User: The target is a YCII-related domain-containing protein from Streptomyces: MYLVHLRLLPHPEGEQLPASTAALLTQGRDADADRIEHVSLHADAQPCPVVGVYVQAANLERAEAAAERAWTRAVVAHPPLAQWKLLSAEVPLLRPDLDE
The starting binder is a nanobody: QVQLVESGGGSVQAGGSLRLSCAASGSTFSIDAMGWFRQAPGKEREGVAALLKSDGDTYYANSVKGRFTVSLDNAKNTVYLQMNSLKPEDTALYYCAALERRTGRLGAIDRTFYWGQGTQVTVSA

Predicted complex (target, then binder):
């Protein structure tokens, strides 16, 4: 299990990241894709919003790719999400049990 | 700089099938997803199905899972939507969409939608 942080630029008009974003990230999962097990929203994180994506994948590179693909699927499902530009999709050097 | 041309819409009875096509032309090298949206009268445009070009991964709205299939012909830059077991609630204007991925300022990833003109699908009871 990997935790991937999607770090986002704030919305250009100051809108808050919708609470529905977590559900959008888990929708439409392909059976043979790396699995998204859980999503946490940190809409008020500083300096930028963060989405935590918990991915069951074989390695870090696959987990990071799966999280970015999930963001792309969420944007396709709900085009207004394109207003939050993606800075990075990276596994942080964190202990996930401290962030839950 | 991306042009999208849809075809394949029309009228069909409930339980029937249709196949939509959308050909992309222009500066298509930065397109990383293609798919289909629909808008019924008085409703907001909603996503139906999409395909990511990087790995072929797909998305389907829950209302169409098991009935609709999205596919991509990379050589022709053409996305298809096979619609089976059609229901009256599938009646809508169907739009092709392409999602461009670009690296912008600060290295942030911008995603920009390009839209087709739409093709009408009408499903009668």
């Amino acid at each position: 299990m990997y935790l991937v942080h999607l770090r986002l630029l704030p919305h250009p008009e100051g809108e808050q990241l919708p609470a529905s974003t977590a559900a959008l990230l888990t929708q439409g999962r392909d059976a043979d894709a790396d699995r998204i097990e859980h999503v946490s929203l940190h809409a008020d994180a500083q300096p930028c919003p963060v989405v935590g994506v918990y991915v069951q994948a074989a390695n870090l590179e696959r987990a990071e790719a799966a999280a970015e693909r999930a963001w792309t699927r969420a944007v396709v499902a709900h085009p207004p999400l394109a207003q939050w530009k993606l800075l990075s999709a990276e596994v942080p050097l964190l202990r996930p049990d401290l962030d839950e | 700089q991306v042009q999208l041309v849809e075809s394949g819409g029309g009228s069909v009875q409930a339980g029937g099938s249709l196949r939509l096509s959308c050909a992309a032309s222009g500066s298509t090298f930065s397109i990383d997803a293609m798919g289909w949206f629909r808008q019924a009268p008085g409703k907001e445009r909603e996503g139906v199905a999409a395909l990511l070009k990087s790995d072929g991964d797909t998305y389907y709205a829950n209302s169409v899972k098991g009935r609709f299939t999205v596919s991509l012909d990379n050589a022709k830059n053409t996305v298809y939507l096979q619609m089976n077991s059609l229901k009256p609630e599938d009646t809508a204007l169907y739009y092709c969409a392409a999602l461009e991925r670009r690296t912008g300022r600060l290295g942030a990833i911008d995603r920009t939608f390009y839209w087709g003109q739409g093709t009408q699908v009408t499903v009668s009871a």
Where do they meet?

Model: Mainly on the target's helical surface from E68 to P79, and along the neighboring K85, L86 and L87. The binder reaches this site with CDR2, CDR3 and framework residues F37 and W115, numbered sequentially along its chain. All structures and outcomes here are computed, and none is measured.

User: What happens with D32E + L52K in the binder?

Model: It is a poorer predicted binder, with no reliable pose. In CDR1, binder D32 only grazes target T72, while L52 in CDR2 rests against target R69 and T72. Lysine may be unwelcome beside that arginine, but the mutations are not tested separately.

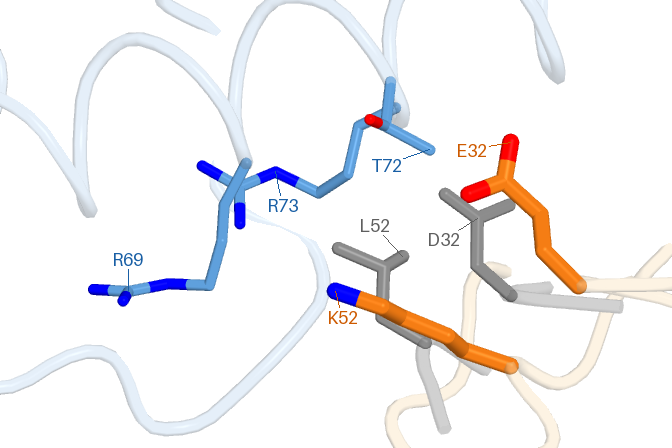
L52K and D32E near target R69, T72 and R73, with old side chains gray, new ones orange and target residues blue. Throughout, dashed lines are the polar contacts of just the one model drawn; only those that persist from model to model count as bonds in the text.

User: And R101Y, in CDR3?

Model: Predicted affinity decreases. R101 forms a salt bridge with target E68, whereas uncharged tyrosine finds no lasting partner.

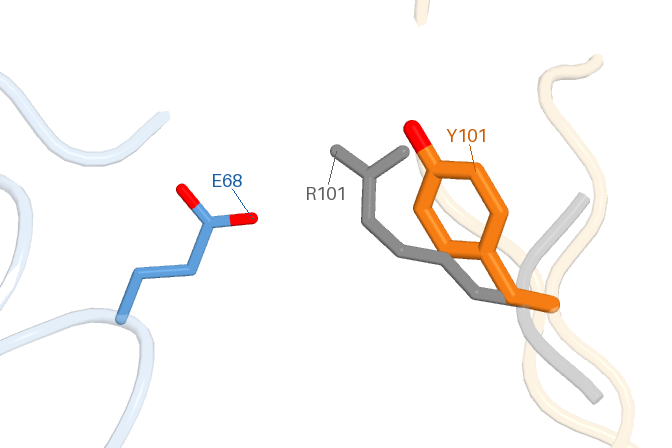
R101Y beside target E68.

User: How does D57L + F113L fare?

Model: It scores far below the starting design and cannot be placed with confidence. The mutations remove CDR2's salt bridge from D57 to target R73 and the CDR3 ring lying on target V75, V76 and P79. Either loss could matter.

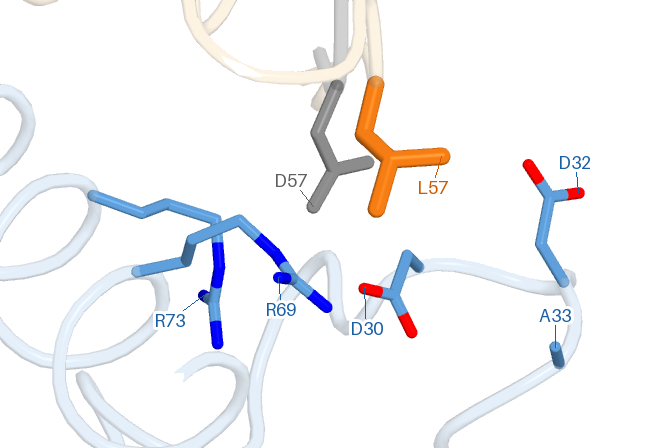
D57L among target D30, D32, R69 and R73.

User: What about D57V + T58D + R101K?

Model: Predicted binding is essentially unchanged, so the starting design stays. Lysine preserves the salt bridge to target E68. V57 gives up the bridge to target R73 but also removes a negative charge near target D30, perhaps an even trade. Position 58 loses a faint contact with target G28.

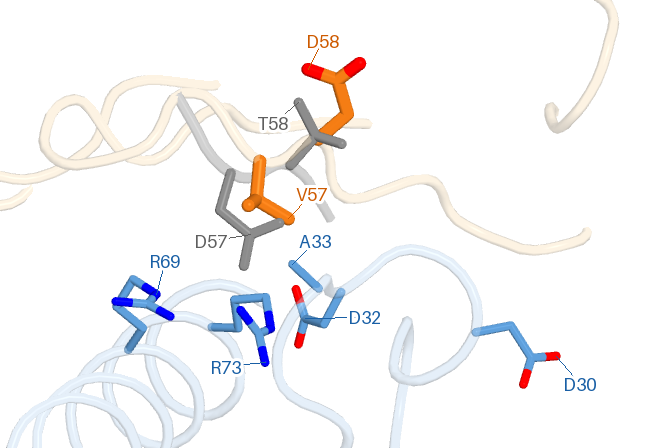
D57V and T58D with target D30, R69 and R73.

User: What does R101F do?

Model: Predicted affinity decreases sharply, and no dependable pose emerges. Like tyrosine, phenylalanine cannot pair with target E68, which suggests that the charge matters here.

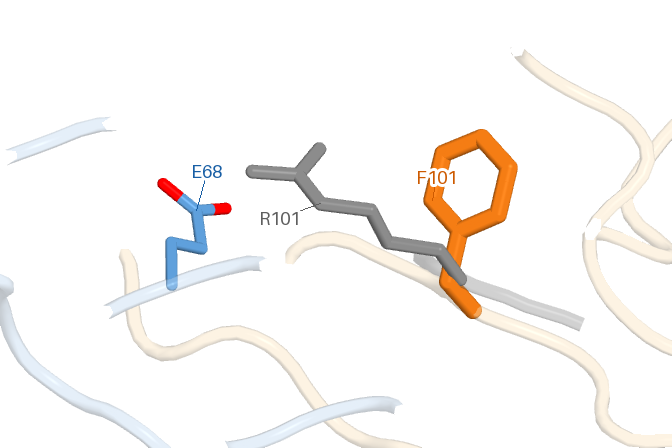
R101F next to target E68.

User: And D32E + D55R?

Model: The pair is predicted to boost binding and becomes the working design. In CDR2, D55 has a salt bridge to target R69. R55 bridges to target D32 instead, still lying against R69 despite their like charges. Binder E32 just brushes target T72, as its predecessor does, so the new bridge is the likelier cause, though it is not isolated.

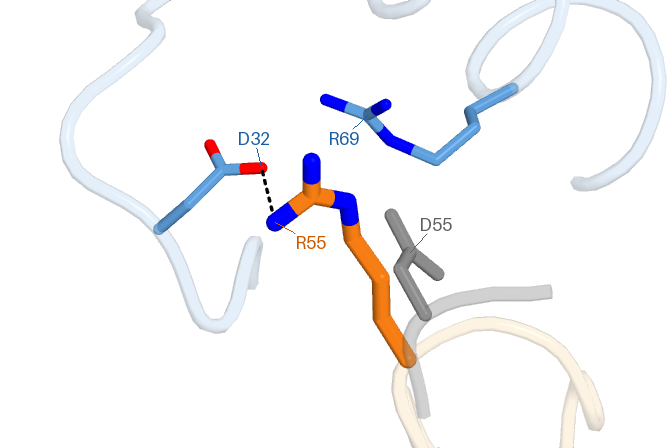
D55R with target D32 and R69.

User: How about R55P + G107R + F113Y?

Model: This candidate scores below the working design. Proline forfeits R55's contacts with target D32 and R69, and CDR3 position 107 stays marginal to target L86 and L87. Y113 keeps its packing and adds hydrogen bonds to the backbone of target V75 and V76, apparently too little to compensate.

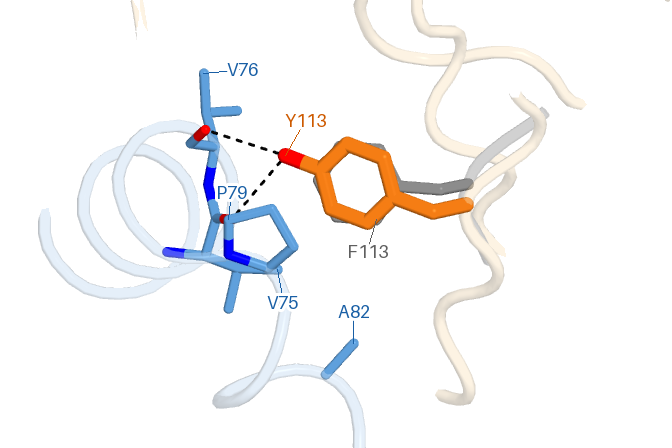
F113Y with target V75, V76, P79 and A82.

User: What comes of A108Q?

Model: The modelled interface holds level, and the mutation is not kept. Alanine in CDR3 touches target L9 and L87. The longer glutamine also reaches target K85, without evident benefit.

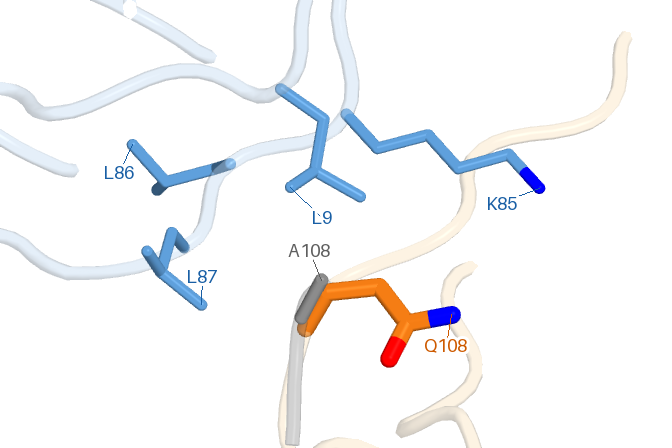
A108Q with target L9, K85, L86 and L87.

User: And L99I + G107F + I109Y, all in CDR3?

Model: The result is a much poorer predicted binder whose placement is uncertain. In the working design, L99 sits on target V75, G107 skims target L86 and L87, and I109 hydrogen-bonds to L86, backbone to backbone. Added bulk might disturb that pairing, but no single mutation can be blamed.

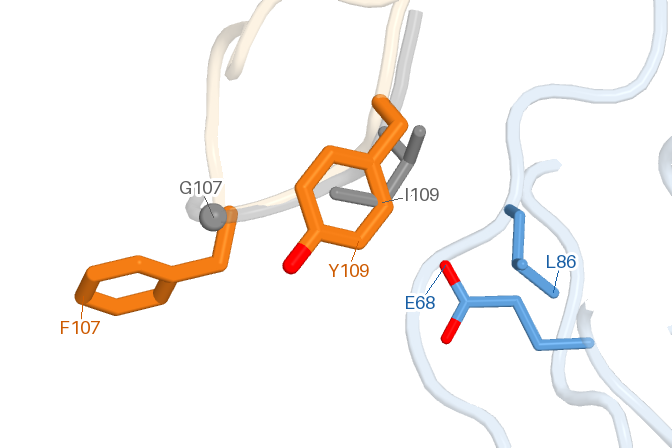
I109Y and G107F with target E68 and L86.

User: What is the effect of Y59Q?

Model: Predicted affinity increases, and the mutation joins the working design. This CDR2 tyrosine touches target R73 and A77 in the starting design but has no stable contact by this stage. Glutamine lies against R73 and hydrogen-bonds to its backbone, so a flexible polar side chain seems to fit better.

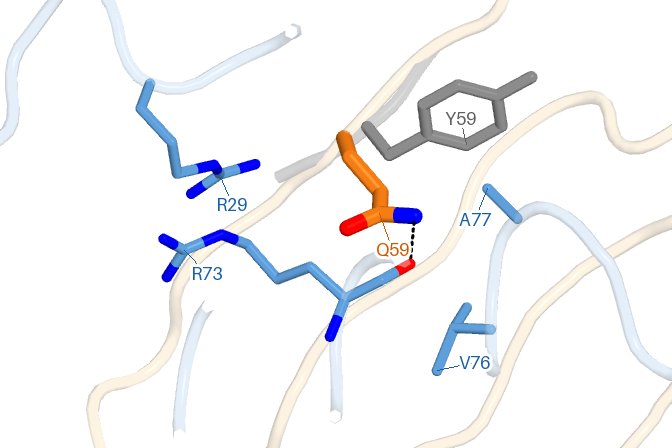
Y59Q near target R73, V76 and A77.

User: How does D57N + D110E + F113L compare?

Model: It scores far below the working design, in a different pose. Position 57 loses a light touch on target R69. In CDR3, E110 keeps the charge of D110 but not its salt bridge to target K85. L113 leaves target V75 and P79 and merely grazes target P96 and L98.

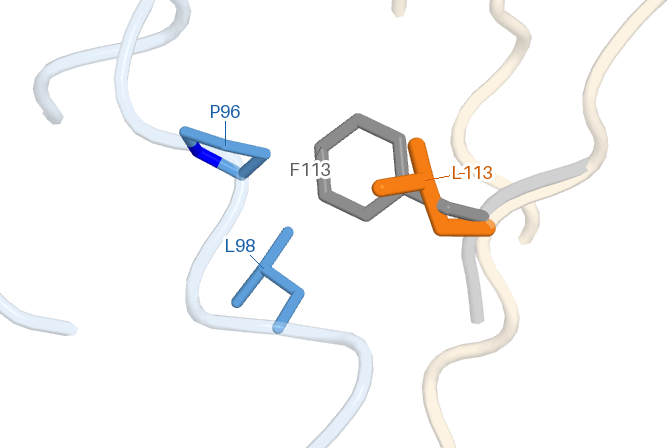
F113L near target P96 and L98, with the old binder laid onto the new pose.

User: What about L52I + A108Q + R111Q?

Model: The modelled interface improves, and all three mutations enter the working design. Position 52 shifts from target T72 onto R73 and V76. In CDR3, Q111 keeps arginine's hydrogen bond to target T72 and trades packing on V75 for a hydrogen bond to W71. Q108 again reaches target K85, and F113 gains target A82. Since A108Q alone is neutral earlier, the other two mutations or the combination probably account for the gain.

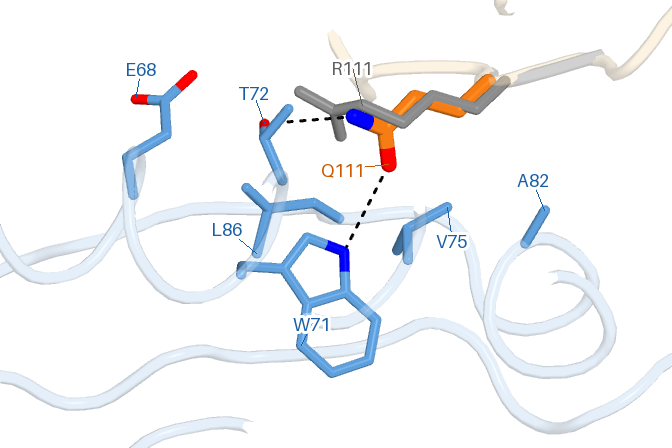
R111Q with target E68, W71, T72 and V75.

User: And I52V + Q59R?

Model: Together they are predicted to diminish binding. The shorter valine loses isoleucine's hold on target R73 and V76. Arginine gives up Q59's hydrogen bond and brings a positive charge close to R73. Both plausibly contribute.

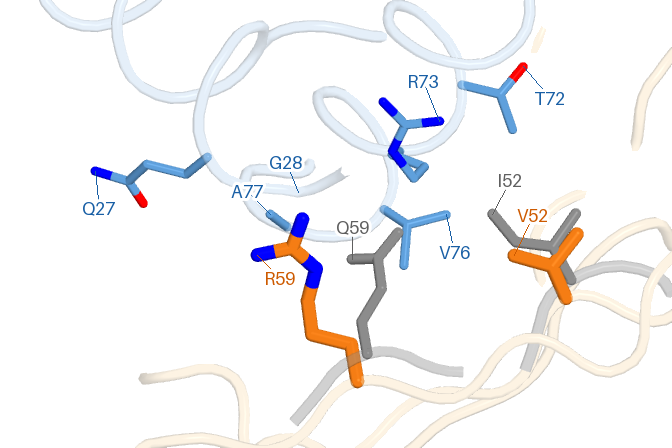
Q59R and I52V with target T72, R73, V76 and A77.

User: What happens with R55D + Q108A + F113I?

Model: Predicted affinity decreases steeply. D55 loses the bridge to target D32 without restoring the one to R69. A108 retains only target L87, and I113 only target P79. The losses are spread too widely to single one out.

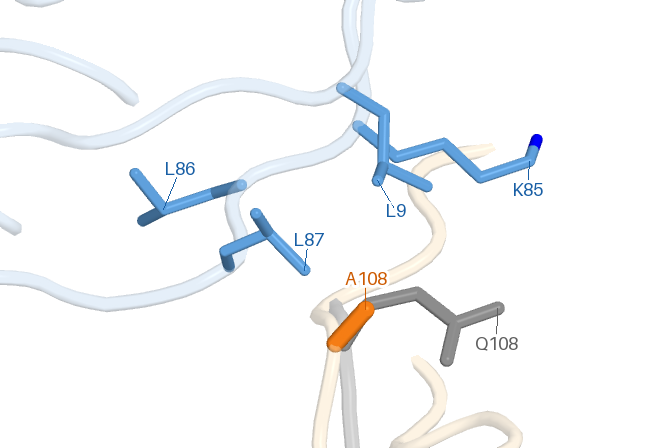
Q108A with target L9, K85 and L87.

User: And R101Q + F113I?

Model: This is a far poorer predicted binder than the working design. Neutral Q101 drops the salt bridge to target E68 and scarcely reaches T72. I113 again keeps target P79 but loses V75 and A82, suggesting that it cannot cover the same area as the ring.

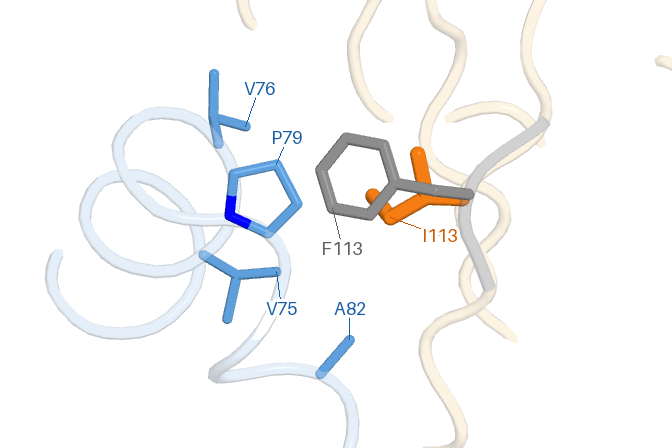
F113I with target V75, V76, P79 and A82.

User: How does I52D + D110G turn out?

Model: The modelled interface deteriorates severely, and the pose changes. Aspartate replaces the packing on target R73 and V76 and ends up near the like-charged target E64. Glycine has no side chain to pair with target K85 and only brushes target M1.

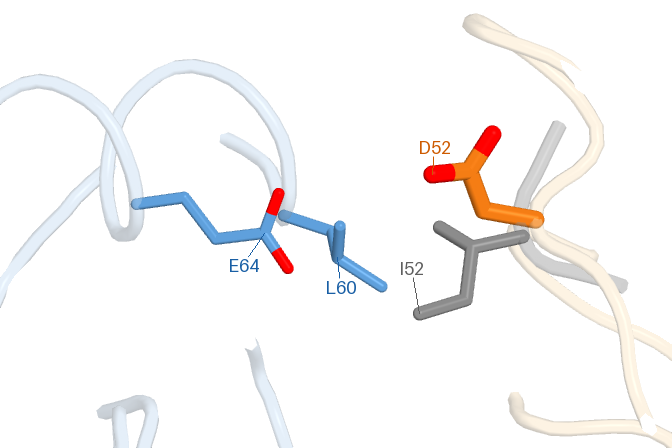
I52D near target L60 and E64, with the old binder laid onto the new pose.

User: What about L99P + F113M?

Model: It scores far below the working design, with no trustworthy pose. Both original residues lie on target V75, and F113 also covers P79 and A82. Proline may distort the base of CDR3, and methionine lacks a flat ring.

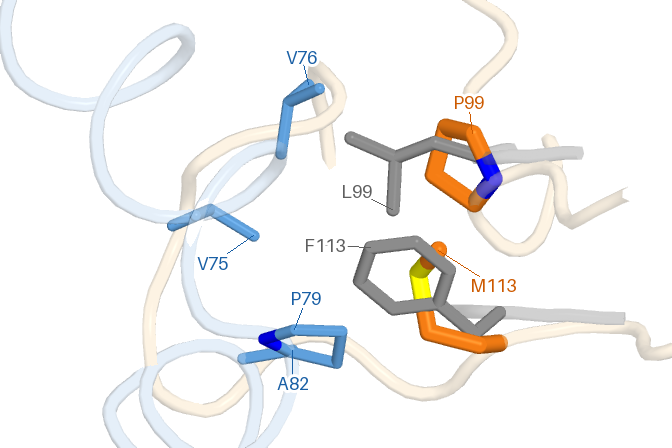
F113M and L99P with target V75, V76, P79 and A82, with the variant laid onto the earlier design's pose.

User: And F113S?

Model: This single mutation is predicted to diminish binding greatly. The nanobody changes pose, leaving serine against target P47 instead of V75, P79 and A82. A small polar side chain apparently cannot anchor it to that hydrophobic patch.

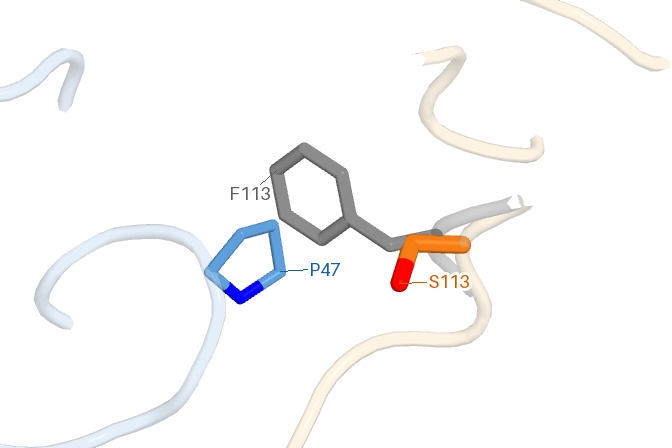
F113S near target P47, with the old binder laid onto the new pose.

User: What does R101M do?

Model: The candidate scores below the working design. Methionine settles against target T72 but cannot make the salt bridge to E68. Binder Q111 also swaps its hydrogen bond to T72 for one to the backbone of target A82. The new contacts do not seem to replace the charge pair.

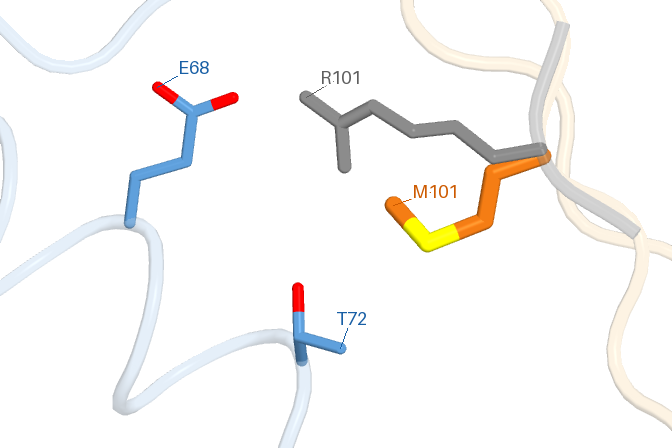
R101M with target E68 and T72.

User: Which design comes out best overall?

Model: The one carrying D32E + L52I + D55R + Y59Q + A108Q + R111Q. It is a far better predicted binder than the starting design, and its interface is modelled with confidence.
Its sequence is: QVQLVESGGGSVQAGGSLRLSCAASGSTFSIEAMGWFRQAPGKEREGVAALIKSRGDTQYANSVKGRFTVSLDNAKNTVYLQMNSLKPEDTALYYCAALERRTGRLGQIDQTFYWGQGTQVTVSA

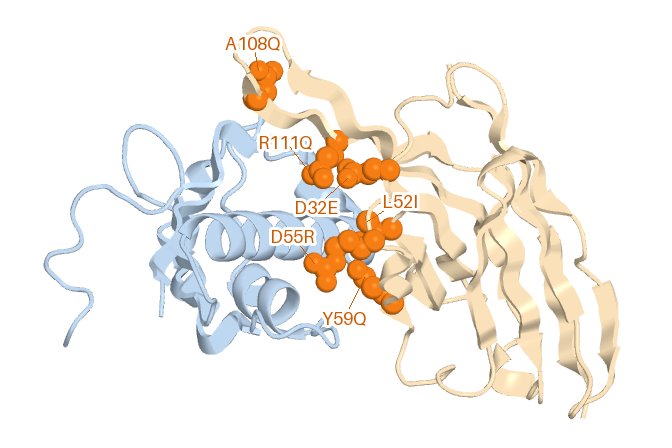
The whole final complex, with the target pale blue, the binder pale orange and side chains that differ from the start as orange spheres.

User: So what does this target want from a binder?

Model: The predictions most clearly favor phenylalanine at binder position 113, over target V75, P79 and A82, and a positive charge at 101, facing target E68. Arginine serves there, and lysine appears tolerated. Glutamine at 59, bonding to the backbone of target R73, also helps on its own.

With support only from combined mutations, they favor isoleucine at 52 against target R73 and V76, arginine at 55 for target D32, glutamine at 111 for target W71 and T72, and aspartate at 110 for target K85. Binder L99 on target V75 and the backbone pairing of I109 with target L86 look worth preserving, while 108 accepts alanine or glutamine.

They argue against uncharged residues at 101, non-aromatic residues at 113 and, less firmly, a charge at 52 or arginine at 59.